# A nanobody at the surface of CutA

A tyrosine sits between a proline and a glutamate in a loop of CutA, the divalent-cation tolerance protein of Candidatus Pantoea edessiphila. That loop and the neighbouring helices and strands formed the target site for the nanobody followed here. All structures and binding effects were model predictions, and experiments might show otherwise.

Target sequence: MSVIIVISTIPKQQADRIAKKLLESRLAACITLIPGVISYYFWDNKLQKTNEFQMLIKSDQINQERLLNLLREIHPYELPELLVIPIQYADEKYNVWLKECLTKIK

Starting nanobody: QVQLVESGGGLVQPGGRLRLSCAASGFKSKPYLDQWYRQSPGTERELVAAIGHSGSYTDYGDSVKGRFTISRDNAKTTVYLEMNSLKPEDTATYYCSAITQRKEYWGRGTQVTVSS

Predicted starting complex, target first:
Amino acid sequence: MSVIIVISTIPKQQADRIAKKLLESRLAACITLIPGVISYYFWDNKLQKTNEFQMLIKSDQINQERLLNLLREIHPYELPELLVIPIQYADEKYNVWLKECLTKIK
Amino acid sequence: QVQLVESGGGLVQPGGRLRLSCAASGFKSKPYLDQWYRQSPGTERELVAAIGHSGSYTDYGDSVKGRFTISRDNAKTTVYLEMNSLKPEDTATYYCSAITQRKEYWGRGTQVTVSS
Repeated sequence: MSVIIVISTIPKQQADRIAKKLLESRLAACITLIPGVISYYFWDNKLQKTNEFQMLIKSDQINQERLLNLLREIHPYELPELLVIPIQYADEKYNVWLKECLTKIK
Repeated sequence: QVQLVESGGGLVQPGGRLRLSCAASGFKSKPYLDQWYRQSPGTERELVAAIGHSGSYTDYGDSVKGRFTISRDNAKTTVYLEMNSLKPEDTATYYCSAITQRKEYWGRGTQVTVSS
């Protein structure tokens, strides 16, 4: 079964709360927060520089759509970064643990 | 130019009610997420309530669930916090916050004191 990582930037003030909500939903097995991230982008033809956190959300393909729907609902940004990276290989013991953390579908 | 202004704070007895308002001005687009936070001296700022753009998403801190209600009037660009069954531990400075275009904006805060 395919492991995925959803990557999404998030403001510092909401990072901990959102990570906990994602974990409690059992739609993600682990959320890694990387602080001190700086994003550069154009918005309204103006260069923007934003300090934020990077989330790495570990889940699987079965829970992907429900996880993305939850993120769209609770994410503080209007246009959030929501990118899914399929994982080529997950070590067997890690994959077992991950599935035990996630919502079980029979 | 961008401003969030809280109002409605004050002194109230335990068991009382207050309604806080947060008026937003100077935004080019309506905020996507509106929130209330509070902070007591010597503590970290904690979430009280949040409401999403559509109004269908709301979230509350555990200590205020069932007693506080967040709402928004988009026509007036005002966010409200209805505070019922107030307790001394609700005493804090209350801040409204809004996020638009990946930027956070904060008000100056309004004091709520719950005391006999």

Residues are numbered sequentially along each chain, without an antibody numbering scheme. Each mutant was made from, and compared with, the best design so far, called the working design.

## 1. R to L at position 102

Carrying R to L at position 102, the binder was predicted to attach less firmly. This CDR3 arginine had formed a salt bridge with target E52, hydrogen-bonded to T9 and lain against Y41 and Y77. With leucine, the complex could not be modelled reliably, perhaps because a short hydrocarbon supplies neither charge nor hydrogen bonds. Arginine stayed.

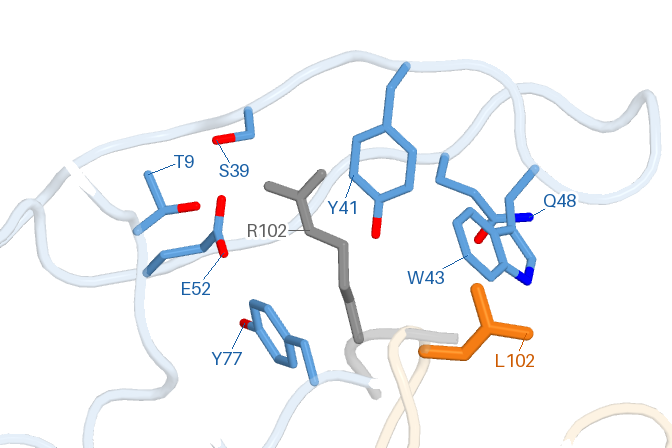
R to L at position 102, with the old side chain gray, the new one orange, and target residues including T9, Y41, E52 and Y77 blue. Each close-up shows one of several predicted models, with close polar atoms joined by dashes; the description keeps to bonds found in a majority of the models.

## 2. Y to D at position 32

The prediction was that Y to D at position 32 weakened binding. The CDR1 tyrosine had rested against target Y77 and E78, whereas the aspartate mutant found no dependable placement. Removing a ring and putting a negative charge near E78 may both have hurt. Tyrosine was retained.

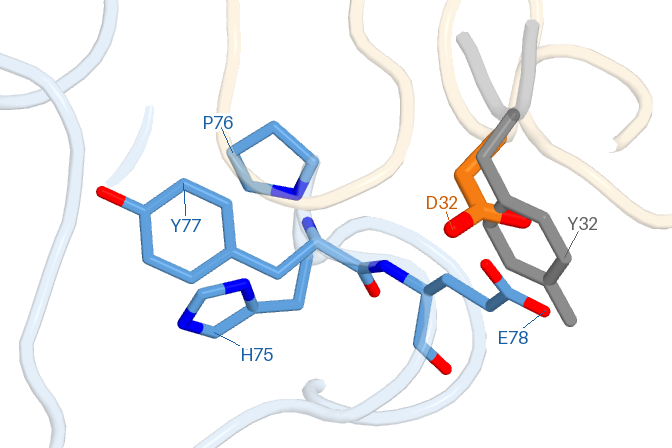
Y to D at position 32, beside target H75, P76, Y77 and E78.

## 3. Q to G at position 101

The mutant with Q to G at position 101 behaved in the model as an improved binder. In CDR3, glutamine's packing against target W43 gave way to a hydrogen bond from the glycine backbone to target Y41. Binder Y57 meanwhile lost its hydrogen bond to target R17. Removing glutamine may have let the loop settle more favorably. The mutation entered the working design.

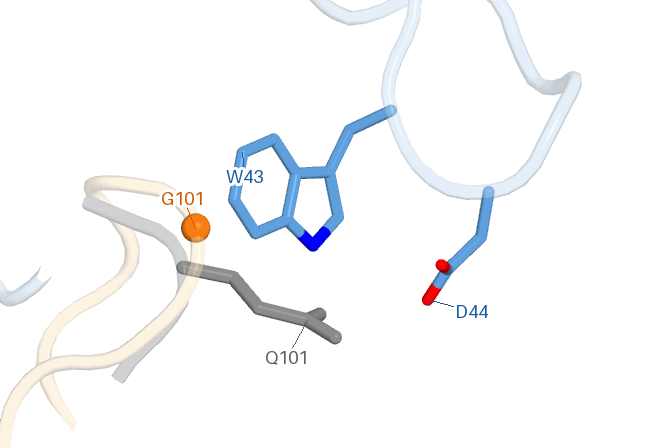
Q to G at position 101, near target W43 and D44.

## 4. S to M at position 56 and I to R at position 99

With S to M at position 56 and I to R at position 99, the binder was expected to attach about as firmly as before. Either residue at 56, in CDR2, only grazed target E73. In CDR3, isoleucine had packed against target P76 and Y77; arginine kept Y77, reached P11 and hydrogen-bonded to Q14. Binder G101 lost its bond to target Y41. Gains and losses may have cancelled, and neither mutation was kept.

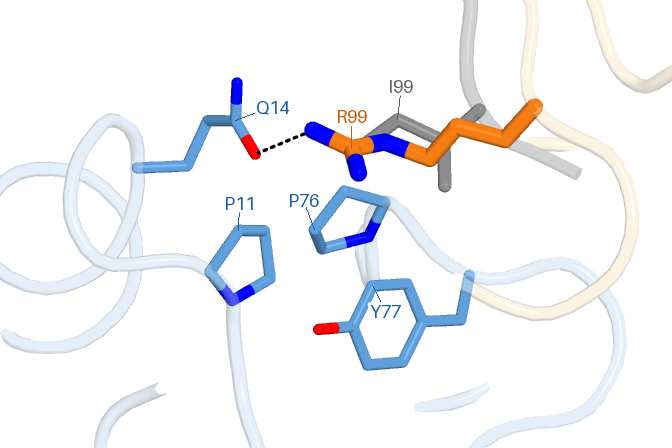
I to R at position 99, among target P11, Q14, P76 and Y77.

## 5. L to Y at position 33

The calculations suggested that L to Y at position 33 strengthened binding. This CDR1 leucine had no persistent contact in the working design, while tyrosine lay against target H75 and P76. Binder H53 also gained packing against target P76 and Y77 and a hydrogen bond to the P76 backbone, although binder G101 lost its bond to target Y41. Broader coverage of the target loop plausibly explained the gain, and tyrosine was carried forward.

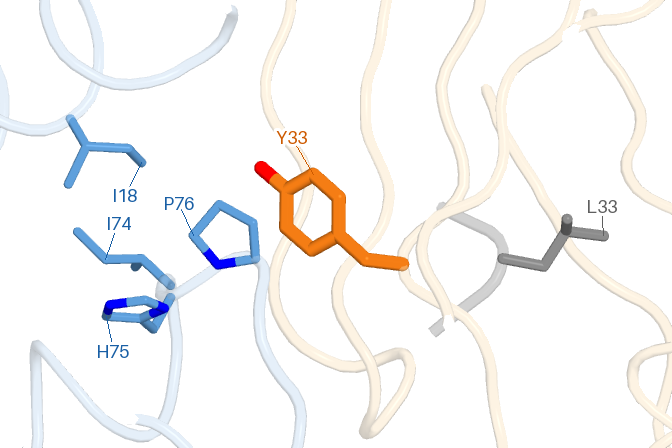
L to Y at position 33, with target I18, I74, H75 and P76.

## 6. T to Y at position 100

T to Y at position 100 gave a binder predicted to be roughly equivalent to the working design. The CDR3 threonine had made no lasting contact, and tyrosine merely brushed target W43, apparently burying too little surface to matter. Threonine stayed.

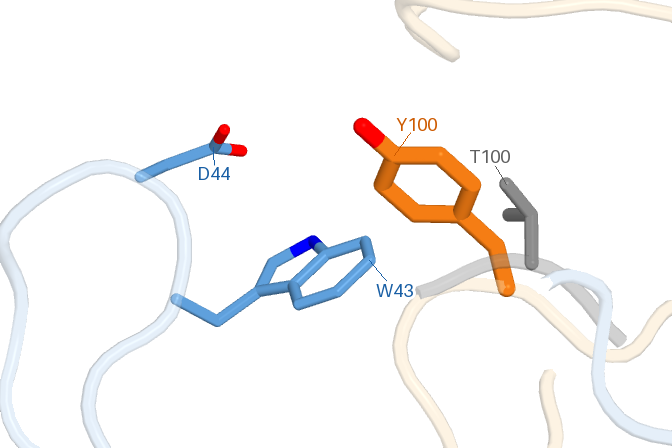
T to Y at position 100, near target W43 and D44.

## 7. I to W at position 99

Carrying I to W at position 99, the binder was computed to hold less firmly. Isoleucine had touched target P76, and tryptophan spread across P11, P76 and Y77. Binder H53, however, lost its hold on target P76 and Y77 and made a backbone hydrogen bond with E73, while binder Y33 gained contacts with target R17 and I74. The bulky, rigid indole probably disturbed its neighbours' fit. Isoleucine was retained.

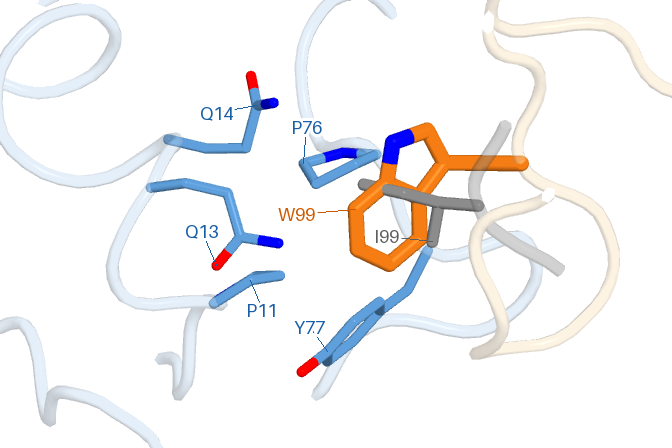
I to W at position 99, with target P11, Q14, P76 and Y77.

## 8. G to Y at position 101

G to Y at position 101 left predicted binding essentially unchanged. Glycine had only skimmed target Y41 and W43; tyrosine packed against both and against L79, and binder R102 gained a hydrogen bond to target T9. The contacts did not explain why this brought no benefit. Glycine stayed.

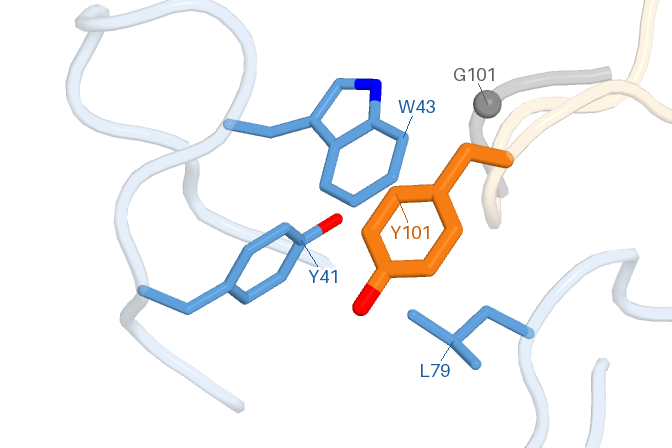
G to Y at position 101, beside target Y41, W43 and L79.

## 9. G to K at position 52

The mutant with G to K at position 52 was modelled as a better binder. Where the CDR2 glycine had made no stable contact, lysine lay along target I74 and hydrogen-bonded to the backbone of R72, E73 and H75. A target helix ends here, and its exposed carbonyl oxygens probably suited the positive ammonium group.

Elsewhere, binder Y32 gained packing against target P76 and Y77, binder Y33 left target H75, and binder H53 left target P76. Binder K28 also came near the like-charged target K46. The mutation joined the working design.

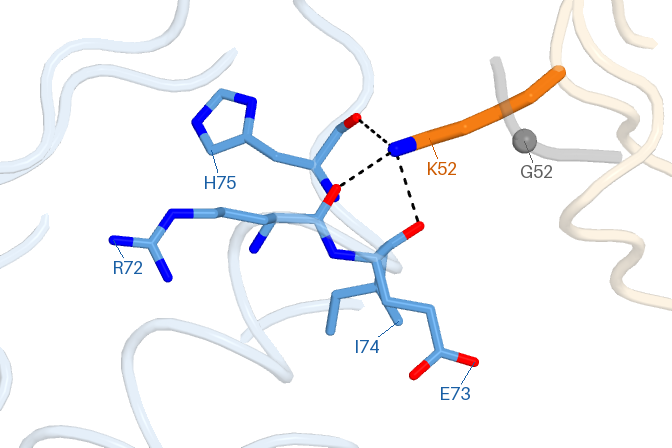
G to K at position 52, with target R72, E73, I74 and H75.

## 10. K to Q at position 103

With K to Q at position 103, the binder was predicted to attach with similar firmness. Glutamine preserved this CDR3 lysine's hydrogen bond to target Q48 and added one to T50, while binder K52 lost its packing against target I74. The positive charge seemed dispensable, but the mutation was not adopted.

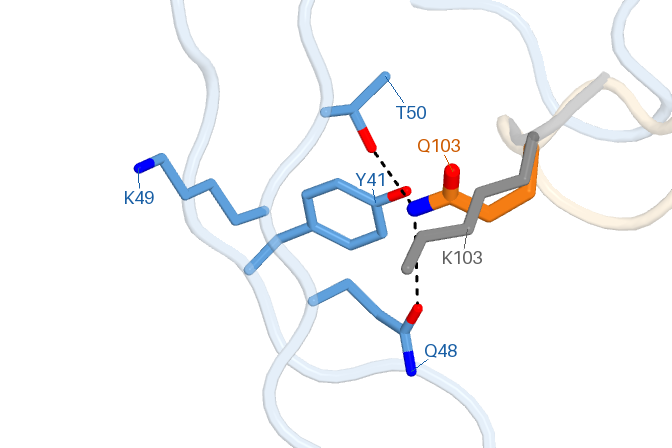
K to Q at position 103, near target Y41, Q48, K49 and T50.

## 11. K to M at position 52

The prediction was that K to M at position 52 greatly weakened binding. Methionine packed against target E73 and I74 but could not replace lysine's hydrogen bonds to the backbone. Binder Y60 also lost a backbone hydrogen bond to target R17, and binder K28 moved away from target K46. Since methionine is similar to lysine in size, the result pointed to the charged tip as the valuable part. Lysine stayed.

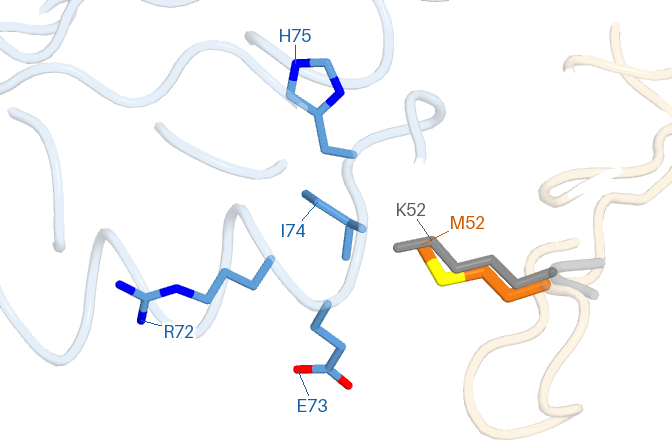
K to M at position 52, beside target R72, E73, I74 and H75.

## 12. E to V at position 104

The mutant with E to V at position 104 behaved in the model much like the working design. This CDR3 position exchanged a hydrogen bond to target Q14 for packing against P11. Binder Y37 gained a hydrogen bond to the target Q13 backbone, while binder Q35 and K52 lost packing against target Q14 and I74, respectively. The trade appeared even, and valine was not kept.

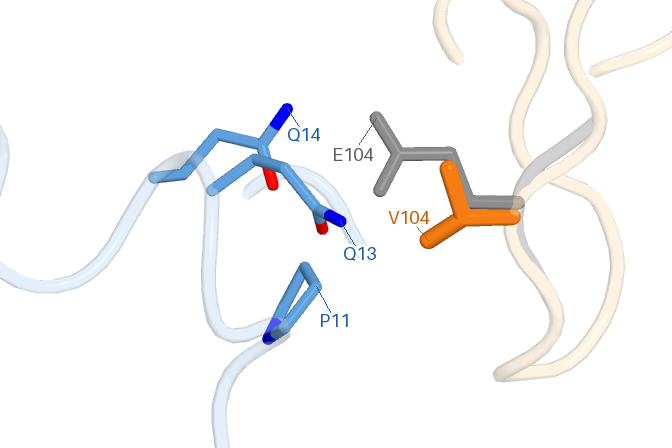
E to V at position 104, with target P11, Q13 and Q14.

## 13. T to Y at position 100 and E to T at position 104

Carrying T to Y at position 100 and E to T at position 104, the binder was expected to attach more firmly. Unlike the uninvolved threonine it replaced, Y100 packed against target D44 and hydrogen-bonded to it. Binder T104 gave up glutamate's bond to target Q14 and only grazed P11 and Q13. Binder K28 left target K46 for D44, binder Y37 bonded to the target Q13 backbone, and binder Q35 lost packing against target Q14.

Engaging D44 and easing charge repulsion may have helped, but neither mutation could take sole credit. Tyrosine alone had been neutral in an earlier design, and T104 was never tried alone. Both were carried forward.

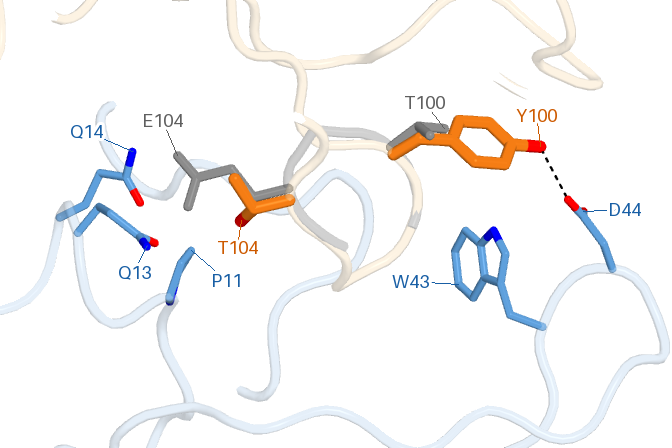
T to Y at position 100 and E to T at position 104, with target P11, Q13, Q14, W43 and D44.

## 14. K to T at position 28

K to T at position 28 left computed binding about the same. In CDR1, threonine kept lysine's packing against target D44 and added a hydrogen bond to it. That bond may only have offset the loss of a positive charge near the aspartate. Lysine was retained.

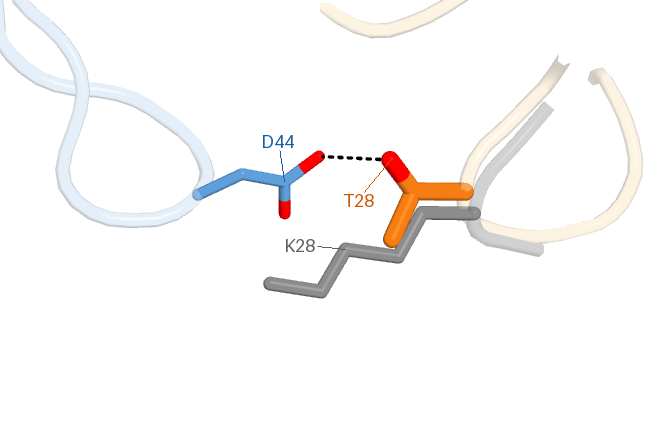
K to T at position 28, beside target D44.

## 15. K to Q at position 103

Made in the updated working design, K to Q at position 103 again gave a binder of comparable predicted strength. Lysine had touched and hydrogen-bonded to target Q48. Glutamine bonded to Q48, T50 and the K49 backbone, and packed against T50. Such bonds may earn little because they replace bonds to water. Lysine stayed.

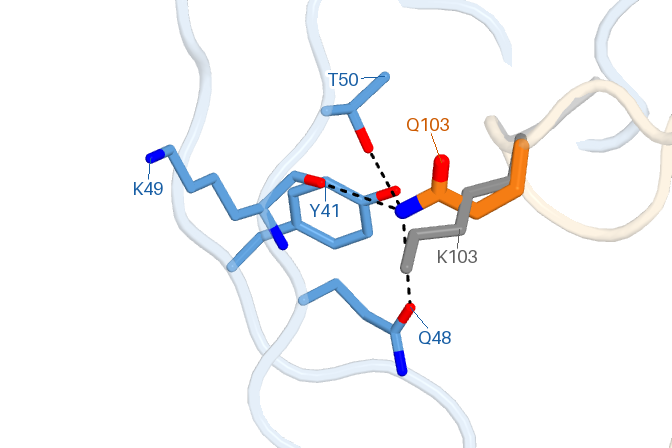
K to Q at position 103, alongside target Y41, Q48, K49 and T50.

## 16. Y to F at position 32

With Y to F at position 32, the binder was modelled as holding about equally well. Both rings lay against target P76, Y77 and E78. Together with the aspartate mutant, this suggested that the ring mattered and its hydroxyl did not. The working design kept tyrosine.

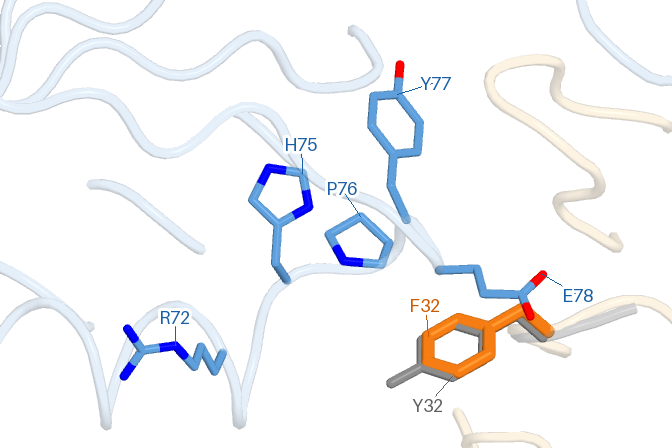
Y to F at position 32, with target P76, Y77 and E78.

## 17. D to N at position 59

The calculations indicated that D to N at position 59 weakened binding. The CDR2 aspartate had formed salt bridges with target R17 and K21, whereas asparagine scarcely reached R17. Binder R102 gained a backbone hydrogen bond to target Y77, without making up the difference. Because the mutation preserved shape, the missing charge was the likely cause. Aspartate stayed.

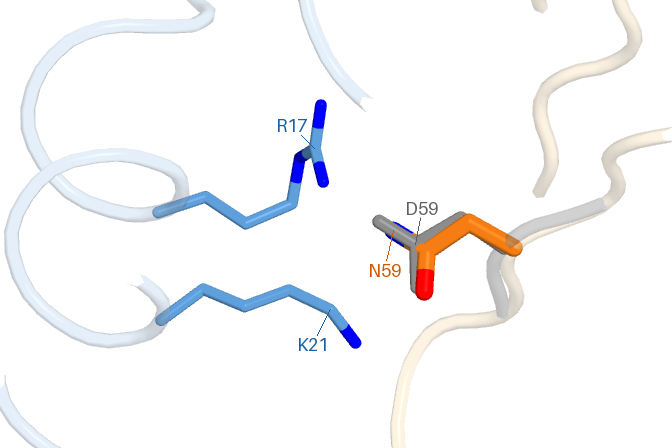
D to N at position 59, near target R17 and K21.

## 18. Y to L at position 33

The mutant with Y to L at position 33 was predicted to be on a par with the working design. Tyrosine had packed against target Q14 and P76; leucine kept only P76, and binder Y37 lost its bond to the target Q13 backbone. Tyrosine's earlier advantage may have faded once binder K52 rearranged the contacts with the target loop. The reversal was not adopted.

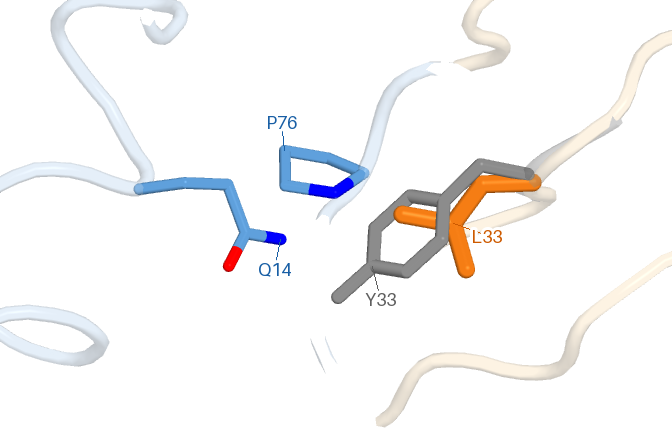
Y to L at position 33, beside target Q14 and P76.

## The resulting design

The best design overall was mutant 13, which differed from the start in carrying Y33, K52, Y100, G101 and T104. It was predicted to bind far better than the starting nanobody, and its interface was modelled with confidence.

Final sequence: QVQLVESGGGLVQPGGRLRLSCAASGFKSKPYYDQWYRQSPGTERELVAAIKHSGSYTDYGDSVKGRFTISRDNAKTTVYLEMNSLKPEDTATYYCSAIYGRKTYWGRGTQVTVSS

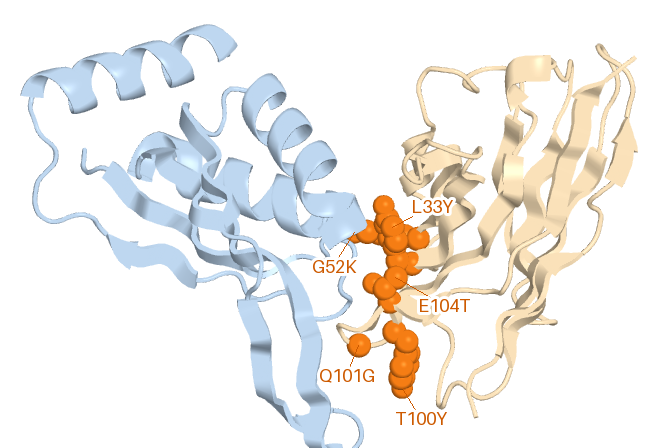
The whole final complex, with the target pale blue, the binder pale orange and the side chains that differ from the start as orange spheres.

## What CutA asked of a binder

The predictions favored well-placed charges: lysine at binder position 52 against the target backbone at R72, E73 and H75; aspartate at 59 facing target R17 and K21; and arginine at 102 pairing with target E52 beside Y41 and Y77. Over target P76 and Y77, they favored an aromatic ring at 32 and accepted isoleucine at 99. Binder Q35, Y37, L47, Y57, Y60 and W106 also lined the interface but were never varied.

Tyrosine at 100, facing target D44, was favored in combination with threonine at 104. Other binder positions were permissive, taking lysine or threonine at 28, glycine or tyrosine at 101, lysine or glutamine at 103 and, in the final setting, tyrosine or leucine at 33.

The predictions argued against neutral replacements at 52, 59 and 102, aspartate at 32 and tryptophan at 99. Extra contacts alone often brought no predicted gain in binding, whereas removing a well-matched charge at any of those key positions brought a loss.